Biochemist: The target is an antibiotic biosynthesis monooxygenase from Terriglobia: MIVLKVDMVVKPGTEEKCREYIHILQENSRQEPGCMLYIGHQSTEDSRKFMFYEQYRDHAALEAHRNAPYFQQYVNAGLDTIMEERSRDLYRAVE

The starting nanobody, numbered sequentially along its chain, is: QVQLVETGGGLVQAGGSLRLSCAASGNISDFERLGWYRQAPGKQRELVAAIQSGGRLIYADSVQGRFTISRDNAKNAVYLQMNSLTPEDTAVYFCNAQAKEDGDRVRVKFYWGQGTQVTVSS

Predicted complex (target, then binder):
């Protein structure tokens, strides 16, 4: 099991659009057999800061997520058009 | 620290071709995406073509088979060859780089050019 933490800062005035994309991404990603958890968050102190917490069975499941049609539509052609910064970090659960 | 400048836009008849160029100043070698987006009046900006980290290519369905993205590392440039153009390809085309700054191991900054107009007449 791998965890992906995605931190994002969006352009001013795009916060509502970002929430719309997150909602759609959550609905679709939660239906993937290899996606164990998918939750988007907005910072309580900076409305432009967002974070995804994502869990996948393995790296193949993460790759499958990144190749999904809705990833192309709502990340590559969606979030990325309103993004200023993004970071992605991988973790393993401490068992 | 990265600036992107697009060239090669203009007016062309339907069925014609254009080659867009994006010259980068600054380091774009450590990237998640180098690509082209477009925006027609009254529409959302959309991804046209991209080179992902690892070398995978992405094309929008509407341009598949007609457009080719490429890069030249020596010239620090990204290209979009556009063939068989139709009036529906009329838009401002933007170069995009999603690249790490020097000394930042995880954070990607999003850089955009100012855009170049492509107009396809019937």
């Amino acid at each position: 099991m791998i965890v992906l933490k995605v931190d994002m800062v969006v352009k001013p005035g795009t916060e509502e659009k970002c929430r719309e994309y997150i909602h759609i991404l959550q609905e679709n990603s939660r239906q993937e057999p290899g996606c164990m958890l998918y939750i988007g968050h907005q910072s309580t102190e900076d409305s432009r800061k967002f974070m995804f917490y994502e869990q996948y069975r393995d790296h193949a499941a993460l790759e499958a997520h990144r190749n999904a049609p809705y990833f192309q539509q709502y990340v590559n052609a969606g979030l990325d058009t309103i993004m200023e910064e993004r970071s992605r970090d991988l973790y393993r659960a401490v068992e | 620290q990265v600036q992107l400048v697009e060239t090669g836009g203009g007016l062309v008849q339907a069925g014609g071709s254009l080659r867009l160029s994006c010259a980068a100043s600054g380091n774009i070698s450590d990237f998640e995406r180098l690509g082209w987006y477009r925006q027609a009046p009254g529409k959302q900006r959309e991804l046209v073509a991209a080179i992902q980290s690892g070398g995978r290519l992405i094309y929008a369905d509407s341009v598949q088979g007609r457009f080719t993205i490429s890069r030249d590392n020596a010239k620090n440039a990204v290209y979009l060859q556009m063939n068989s153009l139709t009036p529906e390809d009329t838009a401002v085309y933007f170069c995009n780089a999603q690249a790490k700054e020097d000394g930042d191991r995880v954070r990607v900054k999003f850089y955009w050019g100012q855009g170049t107009q492509v107009t396809v007449s019937s």

Structural biologist: All structures and binding outcomes here are computed rather than measured.

Biochemist: What happens with the nanobody mutations p.Arg33Thr in CDR1, p.Ile58Asn in CDR2 and p.Phe110Trp in CDR3?

Structural biologist: They are predicted to be very harmful, leaving no reliable binding pose. In the starting design, Arg33 pairs with target Asp80 and hydrogen-bonds to Asn76, Ile58 grazes Gln72 and Asn76, and Phe110 lies against Asp80 and Met83 through Arg86. Tryptophan might crowd that site, but the mutations cannot be separated.

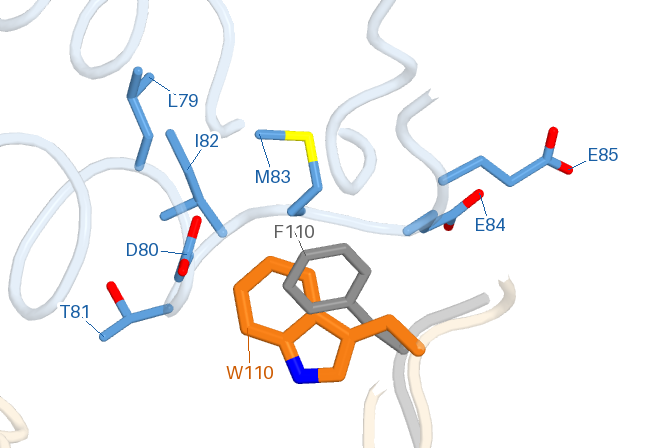
Nanobody p.Phe110Trp, laid onto the earlier pose near target Asp80 and Met83 to Glu85, with the old side chain gray, the new one orange and target residues blue. Here and below, any dashes link polar atoms that lie close in one sampled model; the text follows the consensus of the predictions, so the two can differ.

Biochemist: And p.Glu32Tyr in CDR1, p.Arg56Thr in CDR2 and p.Phe110Leu?

Structural biologist: That variant scores far below the start and cannot be placed with confidence. Tyrosine lacks the charge for Glu32's salt bridges to target Arg86 and Arg88, and leucine offers less surface than Phe110. Either could matter, whereas Arg56 has no stable contact to lose.

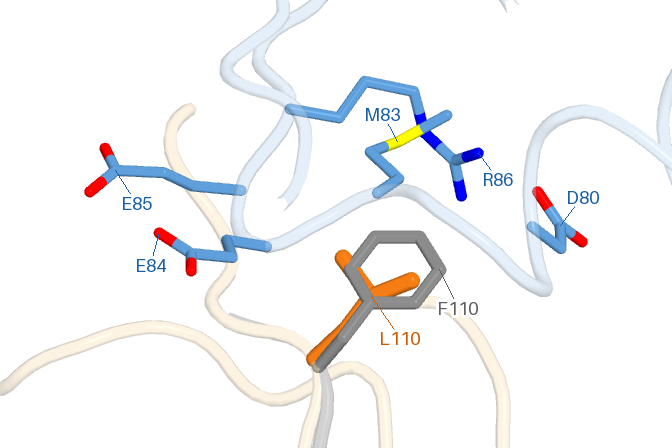
Nanobody p.Phe110Leu beside target Asp80 and Met83 to Arg86.

Biochemist: What about p.Val106Ala, p.Arg107Tyr and p.Phe110Ser, all in CDR3?

Structural biologist: They are predicted to weaken binding. Ala106 trades contact with target Ser87 for a backbone hydrogen bond to Arg88, and Tyr107 replaces a salt bridge to Glu85 with a hydrogen bond and packing along the strand. Ser110 keeps the backbone bond to Glu84 but otherwise touches only Met83, so lost coverage is a plausible cost.

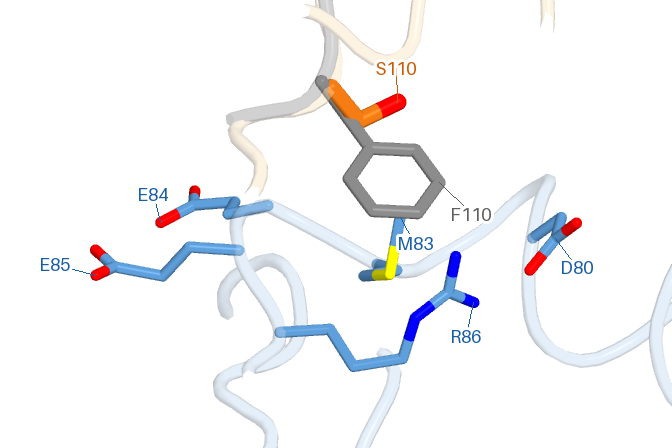
Nanobody p.Phe110Ser with target Asp80 and Met83 to Arg86.

Biochemist: How does p.Lys109Leu in CDR3 fare alone?

Structural biologist: It is predicted to be harmless, with no real gain, so the start remains the running best. Leucine rests against target Glu85 as lysine does, without the salt bridge. That charge pair appears dispensable.

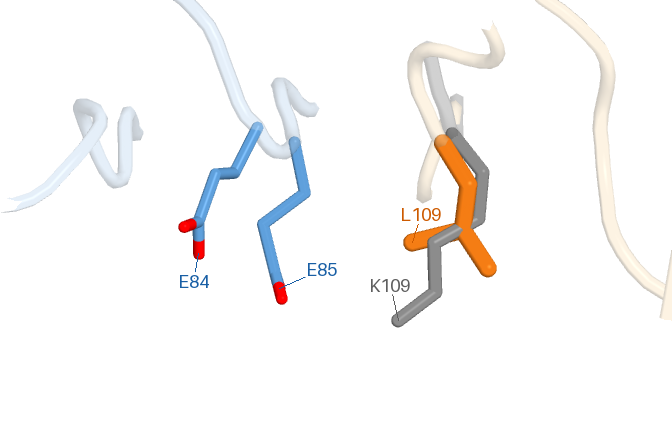
Nanobody p.Lys109Leu beside target Glu84 and Glu85.

Biochemist: What comes of p.Arg107Ile, p.Val108Arg and p.Lys109Arg in the same loop?

Structural biologist: The variant underperforms badly in silico, with no trustworthy pose. Isoleucine cannot make Arg107's salt bridge to target Glu85, while Arg109 keeps lysine's charge. Val108 pairs its backbone with target Arg86, and an arginine there might be repelled, though this step does not isolate it.

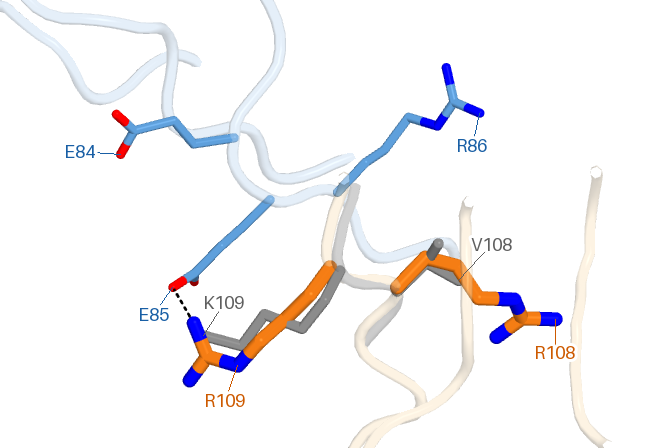
Nanobody p.Val108Arg and p.Lys109Arg near target Glu84, Glu85 and Arg86.

Biochemist: Next, p.Ile58Leu with the CDR3 mutations p.Arg105Pro and p.Val106Asn?

Structural biologist: These are predicted to strengthen binding, and all three enter the running best. Where valine leans on target Ser87, Asn106 makes a backbone hydrogen bond with Arg88 and, being polar, also bonds to Asp89. Leu58 only brushes Asn76, position 105 has no stable contact either way, and framework Arg45 now meets target Thr81. Extended strand pairing is a plausible cause, but the credit belongs to the group.

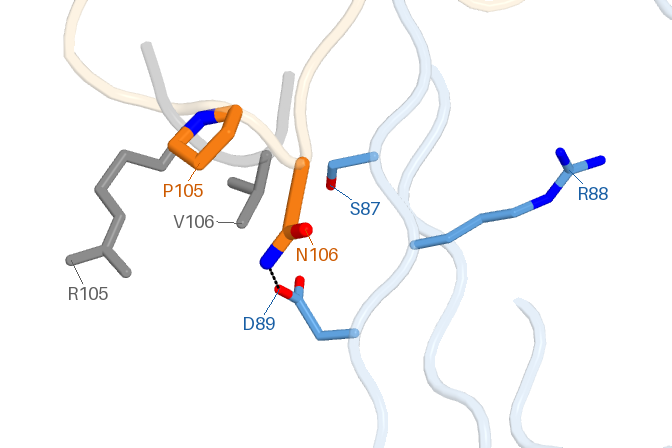
Nanobody p.Val106Asn and p.Arg105Pro near target Ser87, Arg88 and Asp89.

Biochemist: On that background, what does p.Glu101Val in CDR3 do?

Structural biologist: It is predicted to be helpful and is carried forward. Neither side chain touches the target consistently, so contacts do not explain the gain. Removing a negative charge or favoring an extended loop shape might contribute.

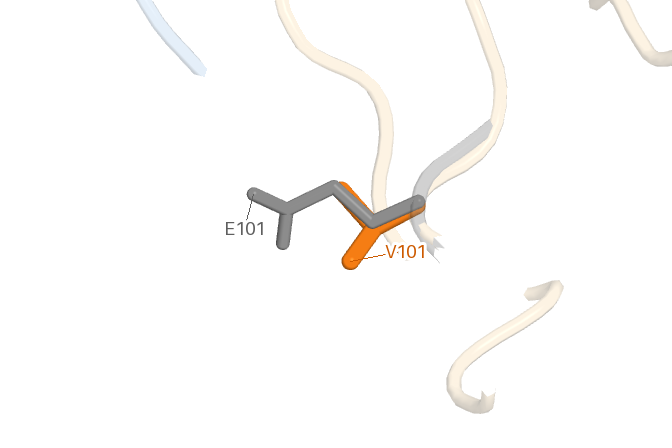
Nanobody p.Glu101Val, with no target residue close enough to draw.

Biochemist: And p.Arg33Lys, p.Asn106Glu and p.Phe110His together?

Structural biologist: They score far below the running best, and the pose becomes uncertain. Glutamate puts a negative charge where Asn106 bonds to target Asp89, and histidine brings a smaller, polar ring to Phe110's broad contact patch. Lysine keeps the charge Arg33 presents to Asp80, so the other two are likelier suspects.

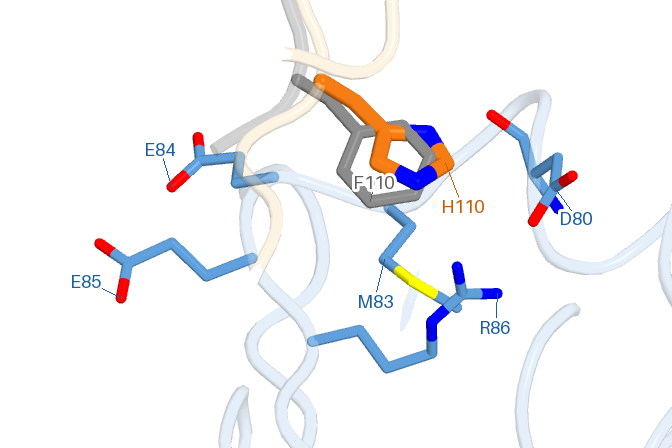
Nanobody p.Phe110His near target Asp80 and Met83 to Arg86.

Biochemist: What about p.Leu58Met, p.Arg107Lys and p.Phe110Met?

Structural biologist: The combination is predicted to be harmless but no better, and is not kept. Met110 covers target Asp80, Met83 and Glu84, losing Glu85 and Arg86. Lys107 adds a salt bridge to Glu85, whereas Arg107 in the running best just lies against Ser87, and Met58 skims Gln72 and Asn76. A flexible hydrophobic side chain may suffice at 110, or Lys107 may compensate.

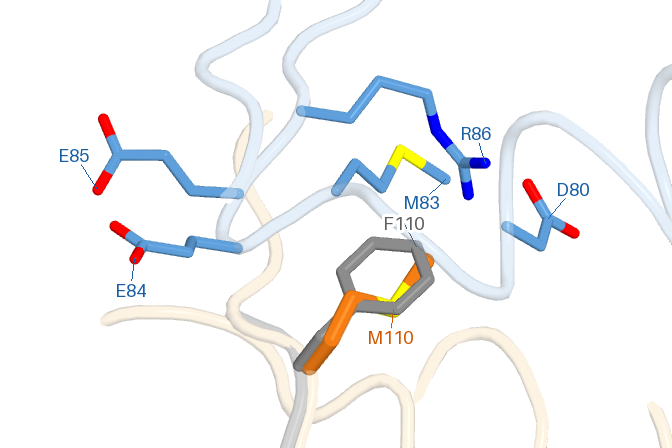
Nanobody p.Phe110Met beside target Asp80 and Met83 to Arg86.

Biochemist: How about p.Gly54Ser in CDR2 and p.Asp102Pro in CDR3?

Structural biologist: The pair scores level with the running best, which stays. Neither position has a lasting target contact before or after, consistent with the lack of effect.

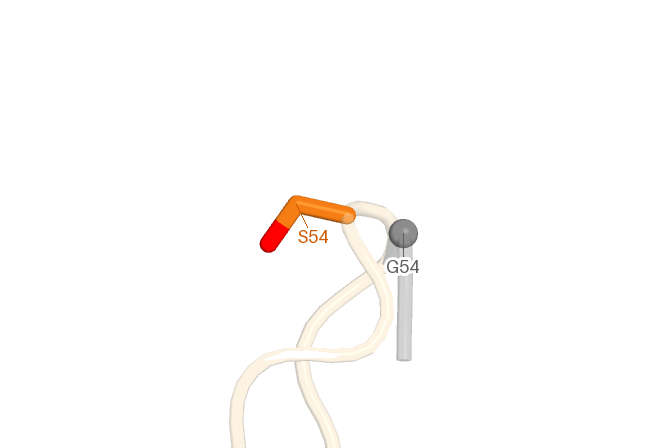
Nanobody p.Gly54Ser, with no target residue within drawing range.

Biochemist: What follows from p.Arg33Leu, p.Arg107Thr and p.Phe110Leu?

Structural biologist: They are predicted to be harmful. Leu33 loses the bonds to target Asp80 and Asn76, only grazing the latter. Thr107 touches Glu85 as well as Ser87, and Leu110 keeps most of phenylalanine's contacts but misses Arg86. The blame cannot be assigned to one mutation.

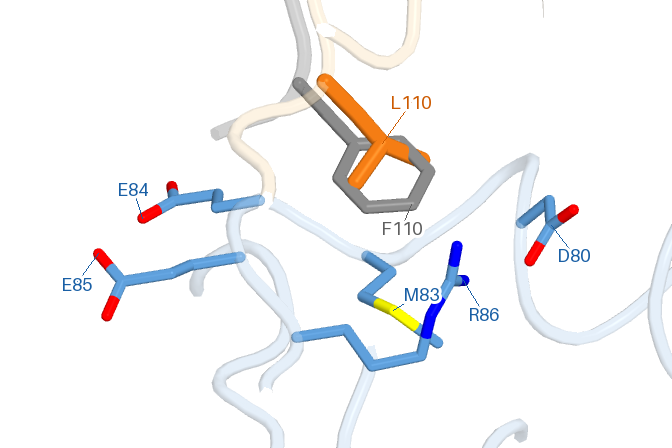
Nanobody p.Phe110Leu against target Asp80 and Met83 to Arg86.

Biochemist: And p.Glu32Ile, p.Arg33Gly and p.Leu58Phe?

Structural biologist: This variant underperforms in silico. Both CDR1 positions lose their target contacts, including Glu32's salt bridges to Arg86 and Arg88, and Asn106 loses its bond to Asp89. Phe58 gains contact with target Gln72, and framework Leu47 with Ala77, evidently without making up the difference. Leaving those arginines without their acidic partner may be costly.

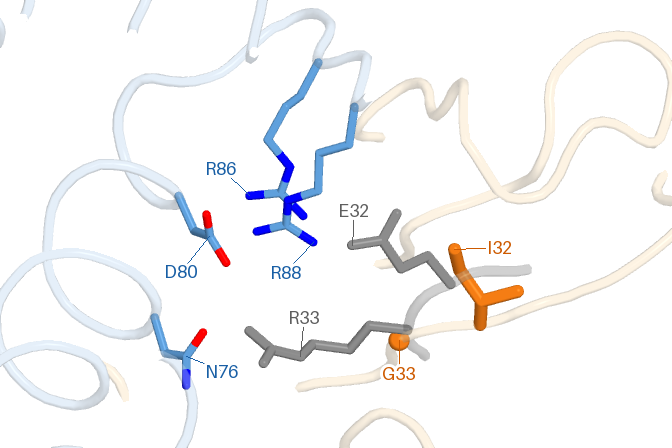
Nanobody p.Arg33Gly and p.Glu32Ile with target Asn76, Asp80, Arg86 and Arg88.

Biochemist: What of p.Arg56Pro, p.Gln98Ile in CDR3 and p.Phe110Leu?

Structural biologist: They are predicted to weaken binding. Gln98's amide hydrogen-bonds to target Asp80 and Arg86, which isoleucine cannot do. Leu110 keeps its backbone bond to Glu84 but covers only Asp80 and Met83, and Pro56 loses a faint contact with Asn67. The losses at 98 and 110 involve the same patch and may compound.

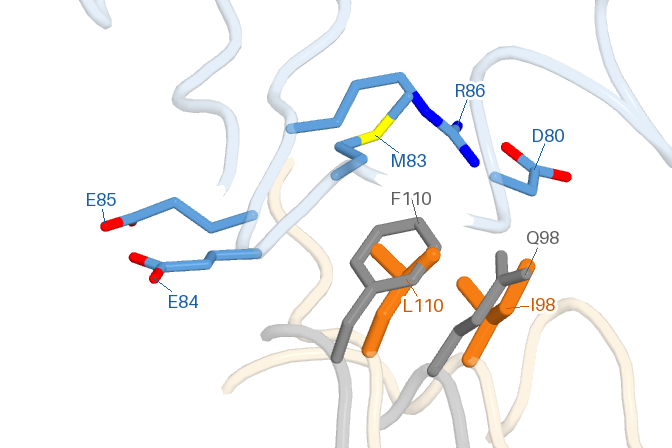
Nanobody p.Phe110Leu and p.Gln98Ile near target Asp80 and Met83 to Arg86.

Biochemist: Does p.Ala99Leu in CDR3 change anything?

Structural biologist: It is predicted to be neutral and is not kept. Neither alanine nor leucine engages the target steadily, so the extra bulk seems to add nothing.

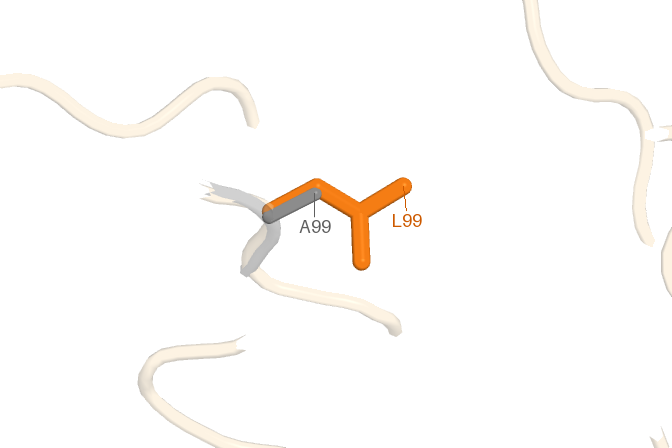
Nanobody p.Ala99Leu, with no target residue near enough to show.

Biochemist: What about p.Arg33Ser with p.Lys109Leu?

Structural biologist: The pair outperforms the running best in silico and replaces it. Ser33 gives up arginine's contacts with target Asn76 and Asp80, while Leu109 stays against Glu85. Elsewhere, nanobody Leu47 meets Ala77, Arg56 hydrogen-bonds to Asn67, and Leu58 settles against Asn76. Serine may let this face sit closer to the target's helices. Small size is no guarantee, since the threonine and glycine variants score poorly, albeit alongside other mutations.

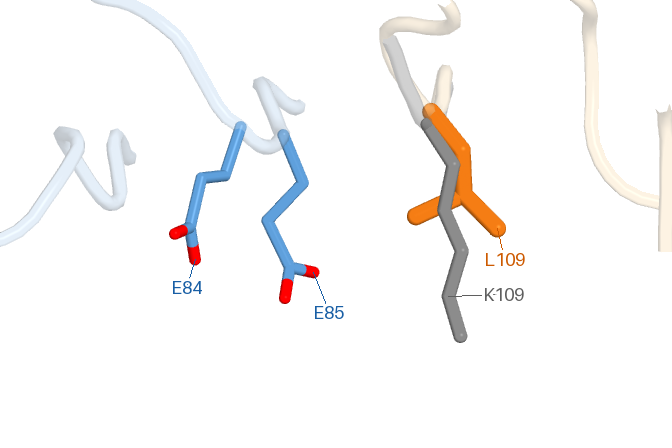
Nanobody p.Lys109Leu next to target Glu84 and Glu85.

Biochemist: And p.Leu109Lys, with Ser33 retained?

Structural biologist: It scores about the same, so Leu109 stays. Both side chains lie against target Glu85. Since restoring lysine makes little difference, the preceding gain most likely comes from p.Arg33Ser.

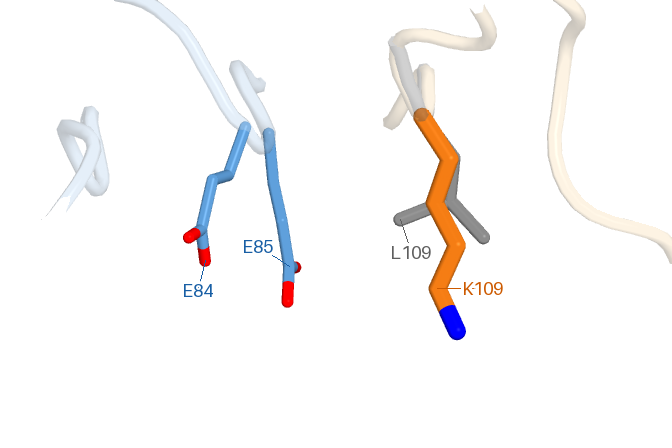
Nanobody p.Leu109Lys beside target Glu84 and Glu85.

Biochemist: Which design is best overall, and what does this target want from a binder?

Structural biologist: The best carries p.Arg33Ser, p.Ile58Leu, p.Glu101Val, p.Arg105Pro, p.Val106Asn and p.Lys109Leu. It scores far above the start, with a confidently modelled interface: QVQLVETGGGLVQAGGSLRLSCAASGNISDFESLGWYRQAPGKQRELVAAIQSGGRLLYADSVQGRFTISRDNAKNAVYLQMNSLTPEDTAVYFCNAQAKVDGDPNRVLFYWGQGTQVTVSS

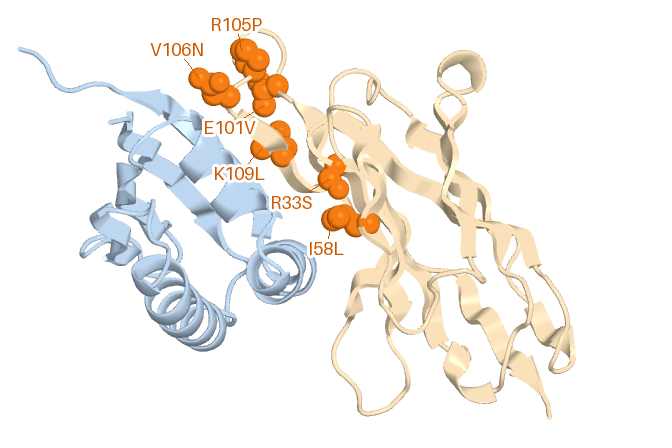
The final complex, with the target pale blue, the nanobody pale orange and the side chains that differ from the start as orange spheres.

Structural biologist: The predictions favor a CDR3 that pairs with the target's strand, through the backbones of nanobody Asn106, Val108 and Phe110 to target Arg88, Arg86 and Glu84. They favor a broad hydrophobic side chain at 110, phenylalanine or possibly methionine, and polar partners around it: Gln98 for target Asp80 and Arg86, acidic Glu32 for Arg86 and Arg88, Asn106 for Asp89, and a basic residue at 107 for Glu85. Valine is preferred to glutamate at 101, and 109 takes leucine or lysine.

Toward the helices, they favor serine over arginine at nanobody position 33, with Arg56 reaching target Asn67, Leu58 against Gln72 and Asn76, and framework Tyr37, Leu47 and Trp112 covering Ala77 and Thr81. They argue against removing the charge at 32 or the amide at 98, adding an acid at 106 or arginine at 108, and putting serine, histidine, leucine or tryptophan at 110, though each of those warnings rests on combined mutations.